Side-chain replacements in a nanobody against a cod CARD protein

The target is a CARD domain-containing protein from Gadus morhua, possibly just one domain of it.

Target sequence: LADLELRRVRCEFVKTVKISVIRGLLDDLLEQKVFSTEDKDSVMENERSRKDRARCLIDMVIGKGEKASRIMIASMKKKYYDLCSTLGLISSPAGVGELLP

Starting nanobody, numbered sequentially along the chain: QVQLQESGGGLVQAGGSLRLSCAASGRTFRLYYMGWFRQAPGKEREFVATIDLRGGSTYYTDSVKGRFTISRDNAKNTVYLQMNSLKPDDTAVYYCAAADFYDDDPSDELVYDYWGQGTQVTVSS

In silico complex, binder last:
Amino acid sequence: LADLELRRVRCEFVKTVKISVIRGLLDDLLEQKVFSTEDKDSVMENERSRKDRARCLIDMVIGKGEKASRIMIASMKKKYYDLCSTLGLISSPAGVGELLP
Amino acid sequence: QVQLQESGGGLVQAGGSLRLSCAASGRTFRLYYMGWFRQAPGKEREFVATIDLRGGSTYYTDSVKGRFTISRDNAKNTVYLQMNSLKPDDTAVYYCAAADFYDDDPSDELVYDYWGQGTQVTVSS
Repeated sequence: LADLELRRVRCEFVKTVKISVIRGLLDDLLEQKVFSTEDKDSVMENERSRKDRARCLIDMVIGKGEKASRIMIASMKKKYYDLCSTLGLISSPAGVGELLP
Repeated sequence: QVQLQESGGGLVQAGGSLRLSCAASGRTFRLYYMGWFRQAPGKEREFVATIDLRGGSTYYTDSVKGRFTISRDNAKNTVYLQMNSLKPDDTAVYYCAAADFYDDDPSDELVYDYWGQGTQVTVSS
């Protein structure tokens, strides 16, 4: 399950995620309506360090449940391959042009 | 999206001085927090110094305090690291780095998204 996957990778996510990726994920989660503007502001404005922002982001998504967690993982796989590789979130497309929903 | 290029490295005797420069091109330099990091052979890269957008606040790792000075010239899109009283332990590749967002921990290299290629500093005894 997606929220269990996020719990599994939480420590490594906090350790390794770049600030630009945190901002990009927040934008994606806002666009997908997983986060409100207030949620995004809480991560960026109420937390003062990269690691605390990473903790706030991933814990908030986990707390929102399976659907929110699935959306975050999909966003990471689509846009942040190096991070997914580091986290052990395996992405192995069968081939170019055969990617389907 | 800023490109950074360090210069000014070289070989120097212990007790000597060097000034490193980092020229920035691309987007507006004055919008970036700038830092210097270094990596000695066989060691992990470590924080050296950081400077805010206008040069008013600086922060240094303990081992270089009083010997190194970070400064910036926003008109020339350049950040400098003046290194005095150099020691063999200062031998490393020195990297210029840029961040476009504030962070309470300027030593956290994952805050910096833009990096130069590095310049070698070698301090002989």

All structures and outcomes here come from computational predictions of the binding interface, not from measurements.

The first step is L110V in the nanobody's CDR3, and it is predicted to be very harmful. The leucine packs against target T16, K18 and R50, while its backbone hydrogen-bonds to the backbone of target I19. With valine, the complex can no longer be modelled reliably. Valine is shorter and branches right next to the backbone, so it may both fall short of that surface and disturb the hydrogen bond. The starting design remains the template, the best design so far on which each step is built.

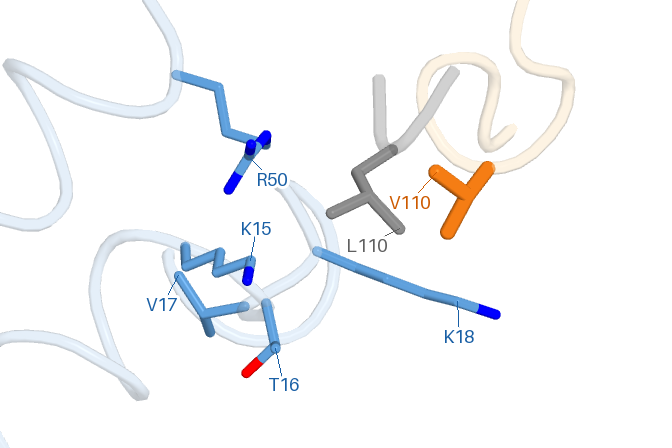
L110V beside target K15, T16, V17, K18 and R50, with the old side chain in gray, the new one in orange and target residues in blue. Throughout, dashed lines are the polar contacts of just the one model drawn; the text goes by what most predictions agree on, which may be fewer bonds.

Next is Y102R, also in CDR3, and computed binding hardly moves. The tyrosine only grazes target R48 and R53, and the arginine only grazes R53, so there is little to lose. Binder F101 picks up a contact with target I19, to no clear benefit. The template keeps its tyrosine.

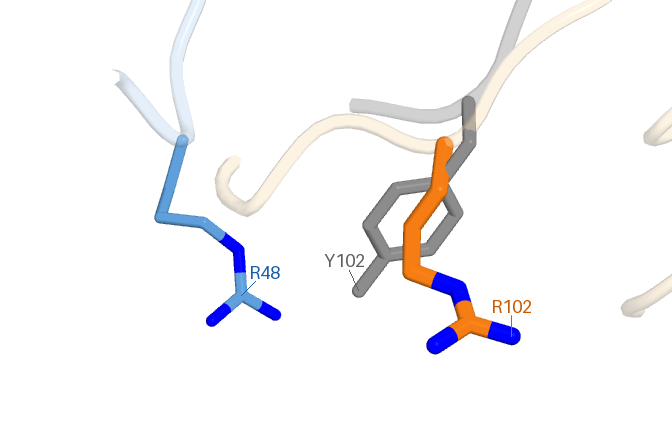
Y102R near target R48.

One residue earlier, F101V is computed to be favorable. The phenylalanine lies against target R23 and M44, whereas the valine rests on target I19. Its neighbor in the binder, Y102, also gains a hydrogen bond to target R48. A plausible reading is that a compact aliphatic group suits the nonpolar I19 and lets the loop settle better than the bulky ring does. This design becomes the template.

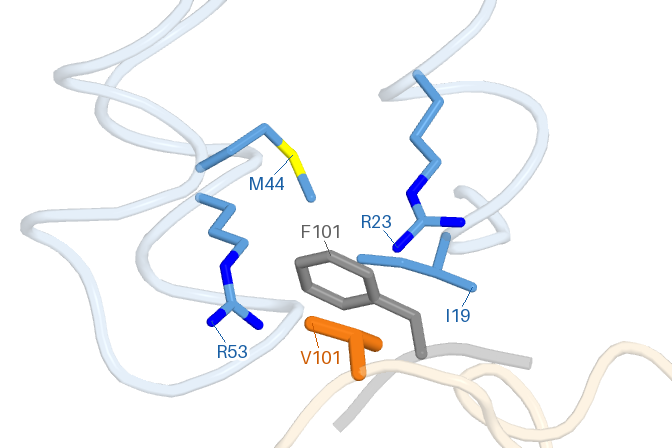
F101V among target I19, R23, M44 and R53.

With Y102K, computed binding stays about level. In the new template, Y102 packs against and hydrogen-bonds to target R48, and its backbone accepts a hydrogen bond from target R53. Lysine only brushes those two arginines. The contacts don't explain why giving up so much costs so little. The replacement is not kept.

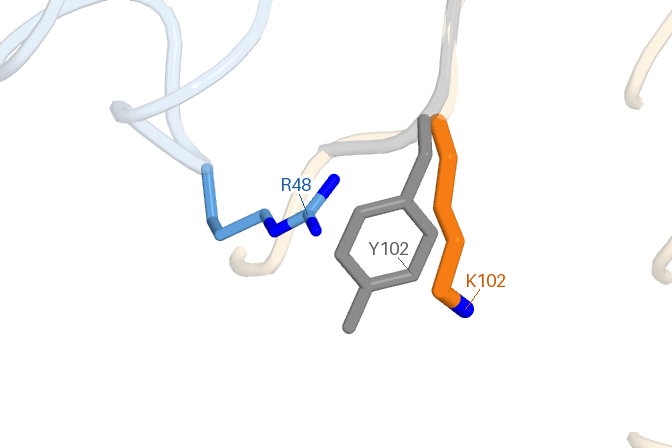
Y102K near target R48.

Y102R, now on the V101 template, is predicted to be harmless but no gain. The arginine preserves the backbone hydrogen bond to target R53, but trades the tyrosine's contacts with target R48 for two positive charges sitting close together. Meanwhile binder D103 forms a salt bridge with R53, which may offset the repulsion. The template is unchanged.

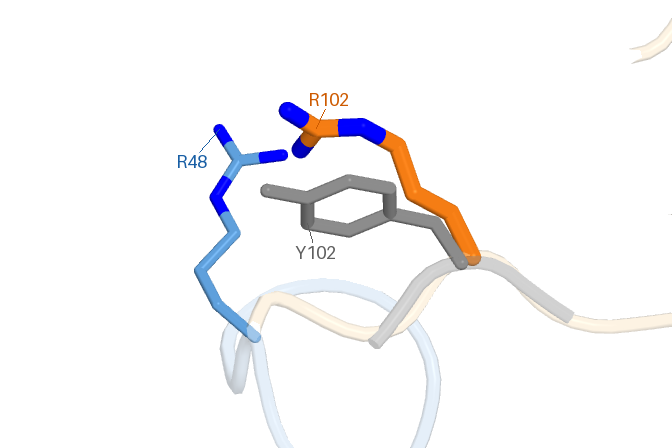
Y102R beside target R48.

The next step pairs Y102Q with L110Y, and computed binding goes down. Glutamine at 102 loses the hydrogen bonds and packing of the tyrosine, leaving only a faint contact with target R53. Tyrosine at 110 retains the backbone bond to target I19 and the packing on target K18 and R50, but no longer packs on T16. Both positions lose something, so this step alone cannot assign the blame. Neither replacement is carried forward.

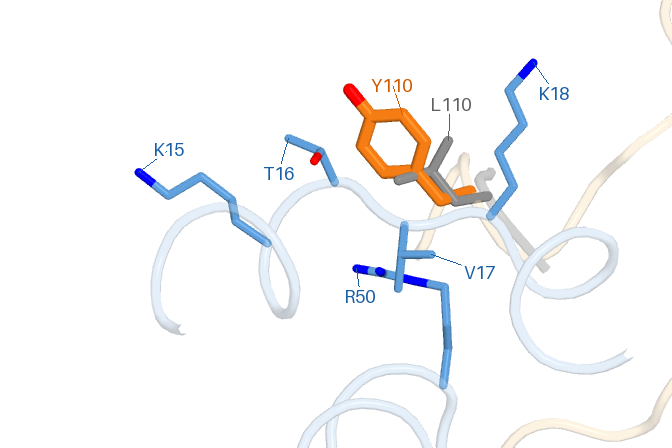
The L110Y replacement beside target K15, T16, V17, K18 and R50.

Making V101I and V111I together is predicted to be helpful. Each replacement adds one carbon to a branched, nonpolar CDR3 side chain. At 101, the listed packing partner shifts from target I19 to target R53, while at 111 isoleucine lies against target R50 just as valine does. An arginine has a hydrocarbon stalk below its charged tip, and slightly larger aliphatic groups may cover such stalks better. The two contributions can't be separated, and both replacements enter the template.

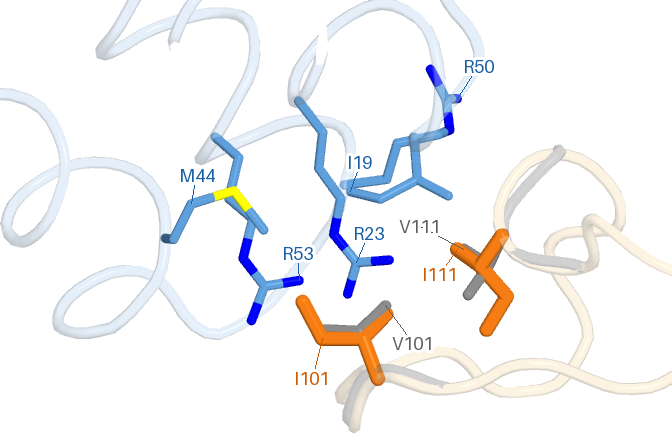
V101I and V111I with target I19, R23, M44, R50 and R53.

L110S is computed to be strongly unfavorable. As with valine, no trustworthy bound arrangement emerges. Serine is small and polar, and has little to offer in place of leucine's packing on target T16, K18 and R50. It could in principle make the same backbone bond to target I19, which suggests that the side chain is needed to hold this stretch of loop in place. Leucine stays.

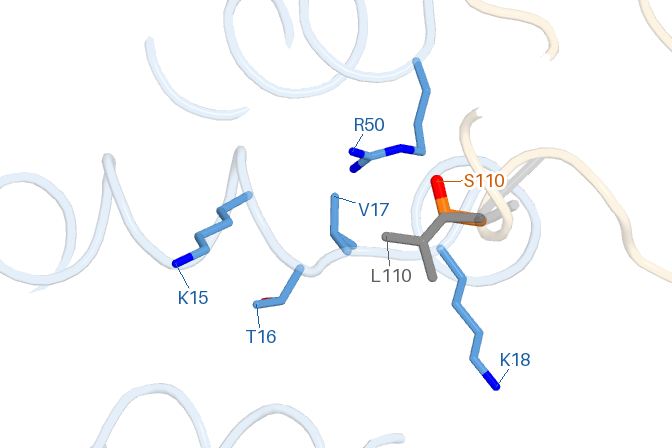
L110S, with the variant laid onto the earlier design's pose, beside target K15, T16, V17, K18 and R50.

Over in CDR1, the replacement is F29S, and computed binding goes up. Neither the phenylalanine nor the serine makes a steady contact with the target, so the contacts offer no explanation. An indirect effect on the nanobody's loops is conceivable, but that is a guess. S29 joins the template.

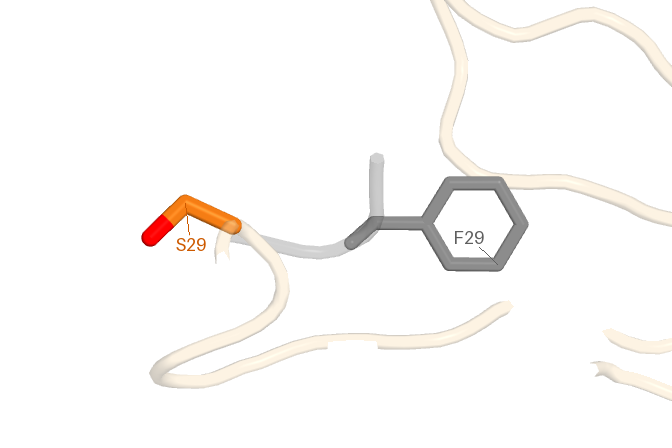
F29S, with the old binder laid onto the new pose and no target residue close enough to be drawn.

Back in CDR3, L110M is predicted to be harmful. Methionine keeps the backbone hydrogen bond to target I19 and still packs against target K18 and R50, but the contact with target T16 goes. It is nonpolar and about the size of leucine, so the difference probably lies in shape: an unbranched chain may not fill the spot the way leucine's forked end does. The template retains L110.

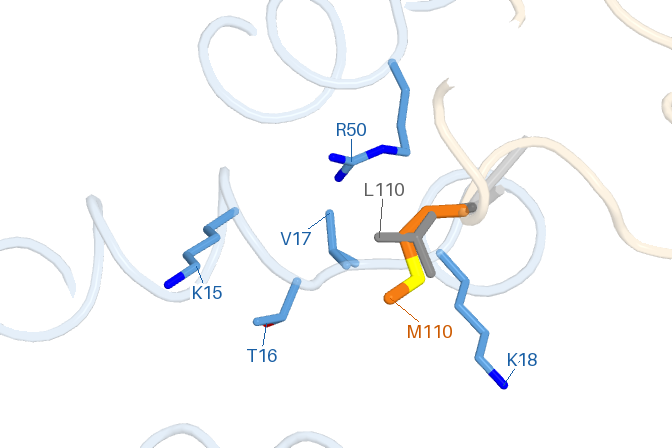
L110M beside target K15, T16, V17, K18 and R50.

Computed binding also goes down with L110Y on its own. The pattern matches methionine, with the contacts to target K18, I19 and R50 preserved and the one to T16 lost. This replacement could therefore account for the earlier drop when it was paired with Y102Q, although the template has changed since. So far the longer side chains at 110 keep the binding mode at a cost, and the shorter ones leave it in doubt. The tyrosine is discarded.

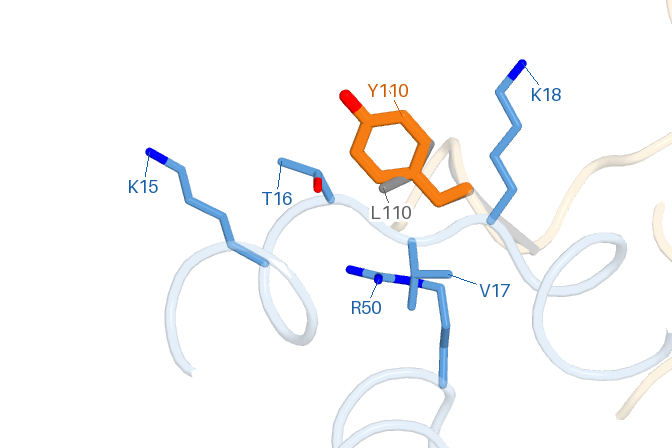
L110Y beside target K15, T16, V17, K18 and R50.

D108N, another CDR3 replacement, is computed to be highly unfavorable. The aspartate packs against target R50 and forms a salt bridge with it. Asparagine has nearly the same shape but no charge, and it scarcely reaches R50. The effects spread along the binder's loop: Y102 loses its hydrogen bonds to target R48 and R53 and picks up packing on target E47, while D104 loses its backbone bond to R48. The salt bridge thus appears to help position the whole loop. D108 is retained.

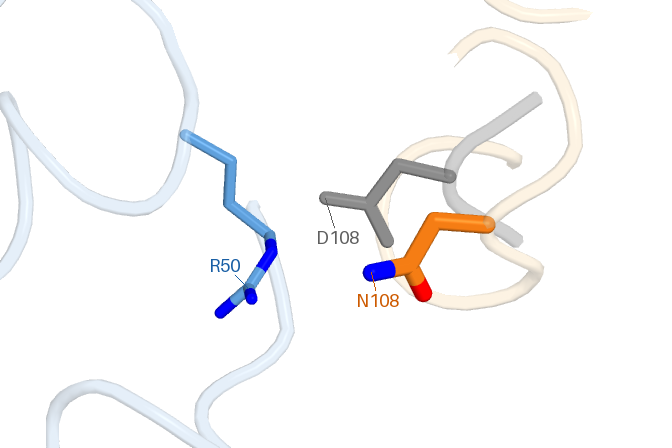
D108N next to target R50.

The combination of D104Q and I111W is predicted to be severely harmful. In the template, D104 engages target R48 through a salt bridge, packing and a backbone-to-backbone hydrogen bond, and I111 rests on target R50. The variant yields no dependable model of the complex, so its contacts can't be read. Losing the charge, crowding in a tryptophan, or both could be responsible. Neither replacement is kept.

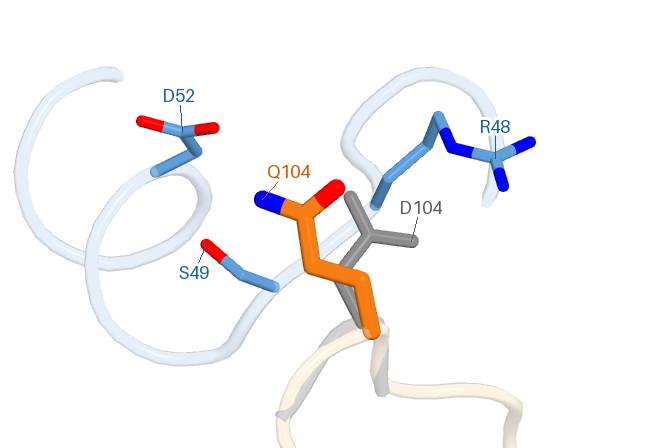
The D104Q replacement near target R48, S49 and D52.

Y102R on the current template leaves computed binding essentially unchanged. The arginine again sits near the like charge of target R48, and this time the backbone bond to target R53 is lost along with the tyrosine's side-chain contacts. Binder D103 again gains a salt bridge with R53. That might compensate, but since lysine was tolerated without it, the simpler inference is that this side chain matters little. Y102 stays in the template.

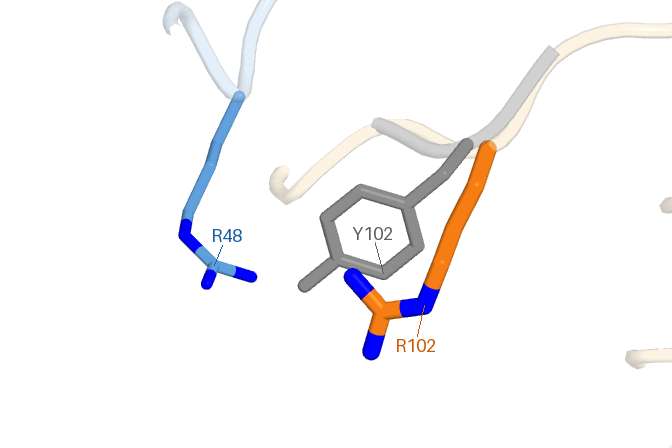
Y102R close to target R48.

When D104Y is combined with D113E, computed binding goes down. Tyrosine at 104 keeps the backbone bond to target R48 and packs against R48 and S49, but it cannot form the salt bridge. At 113, also in CDR3, glutamate does what aspartate does in this template, packing on target S20 and pairing with target R23. The lost charge at 104 is the likelier cause, though neither replacement is tested alone. The pair is dropped.

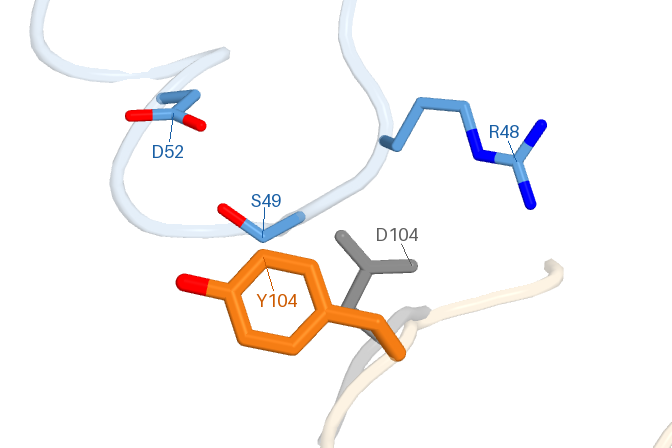
The D104Y replacement near target R48, S49 and D52.

For D108V, computed binding goes down sharply. Valine, like asparagine, cannot form the salt bridge and makes only glancing contact with target R50. Binder Y102 once more loses its hold on target R48 and R53 and packs on target E47 instead. A polar and a nonpolar substitute now give much the same result, which points to the negative charge as the important feature. The template keeps the aspartate.

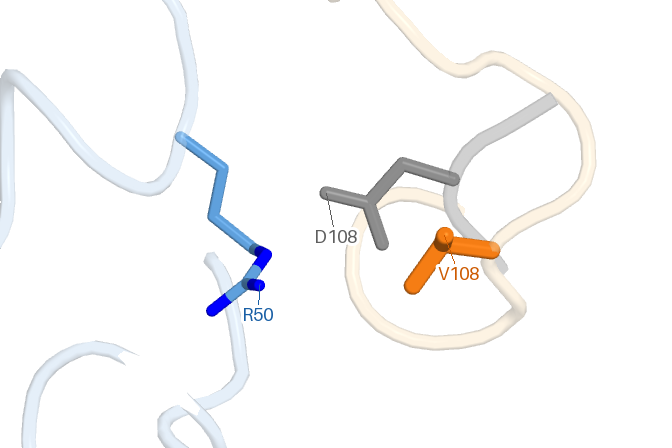
D108V next to target R50.

I111Q is computed to be unfavorable. Isoleucine packs against target R50, whereas glutamine only skims R50 and I19. Binder I101, which in this template also packs on target I19, loses that contact. A flexible polar side chain seems a poorer fit for this small nonpolar cluster than a branched aliphatic one. The replacement is not adopted.

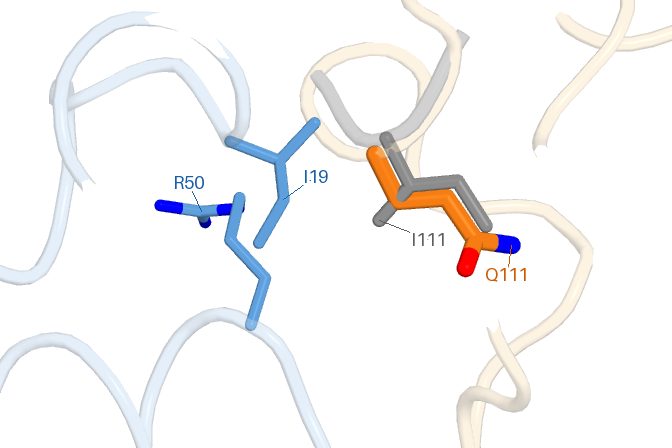
I111Q near target I19 and R50.

The best design overall carries F29S, F101I (by way of valine) and V111I. Its computed binding is far better than that of the starting nanobody, and its interface is predicted with confidence.

Final sequence: QVQLQESGGGLVQAGGSLRLSCAASGRTSRLYYMGWFRQAPGKEREFVATIDLRGGSTYYTDSVKGRFTISRDNAKNTVYLQMNSLKPDDTAVYYCAAADIYDDDPSDELIYDYWGQGTQVTVSS

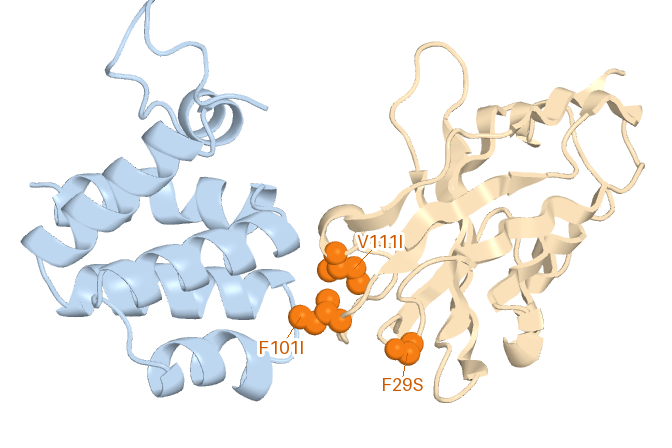
The whole final complex, with the target in pale blue, the nanobody in pale orange and the side chains that differ from the start as orange spheres.

For this arginine-rich face of the target, the predictions favor a CDR3 that combines acidic residues with well-fitted aliphatic ones. The clearest case for a negative charge is binder D108, paired with target R50. Binder D104, paired with target R48, also looks worth keeping, though it was only changed alongside other residues. Binder D100 and D113 pair with target R23, and binder D103 touches target S49 and hydrogen-bonds to the backbone of R50, but their individual importance is untested.

Among the binder's nonpolar positions, 110 is the most demanding. Leucine there packs on target T16, K18 and R50 and bonds through its backbone to I19, and it is predicted to beat every alternative tried. Positions 101 and 111 favor branched aliphatic side chains, with the isoleucine pair doing best against target I19, R50 and R53. Position 102 tolerates tyrosine, lysine or arginine, and serine at 29 is favored for reasons the interface doesn't reveal. The predictions argue against removing the charge at 108 and probably 104, shortening or enlarging L110, returning to phenylalanine at 101, or putting a polar residue such as glutamine at 111.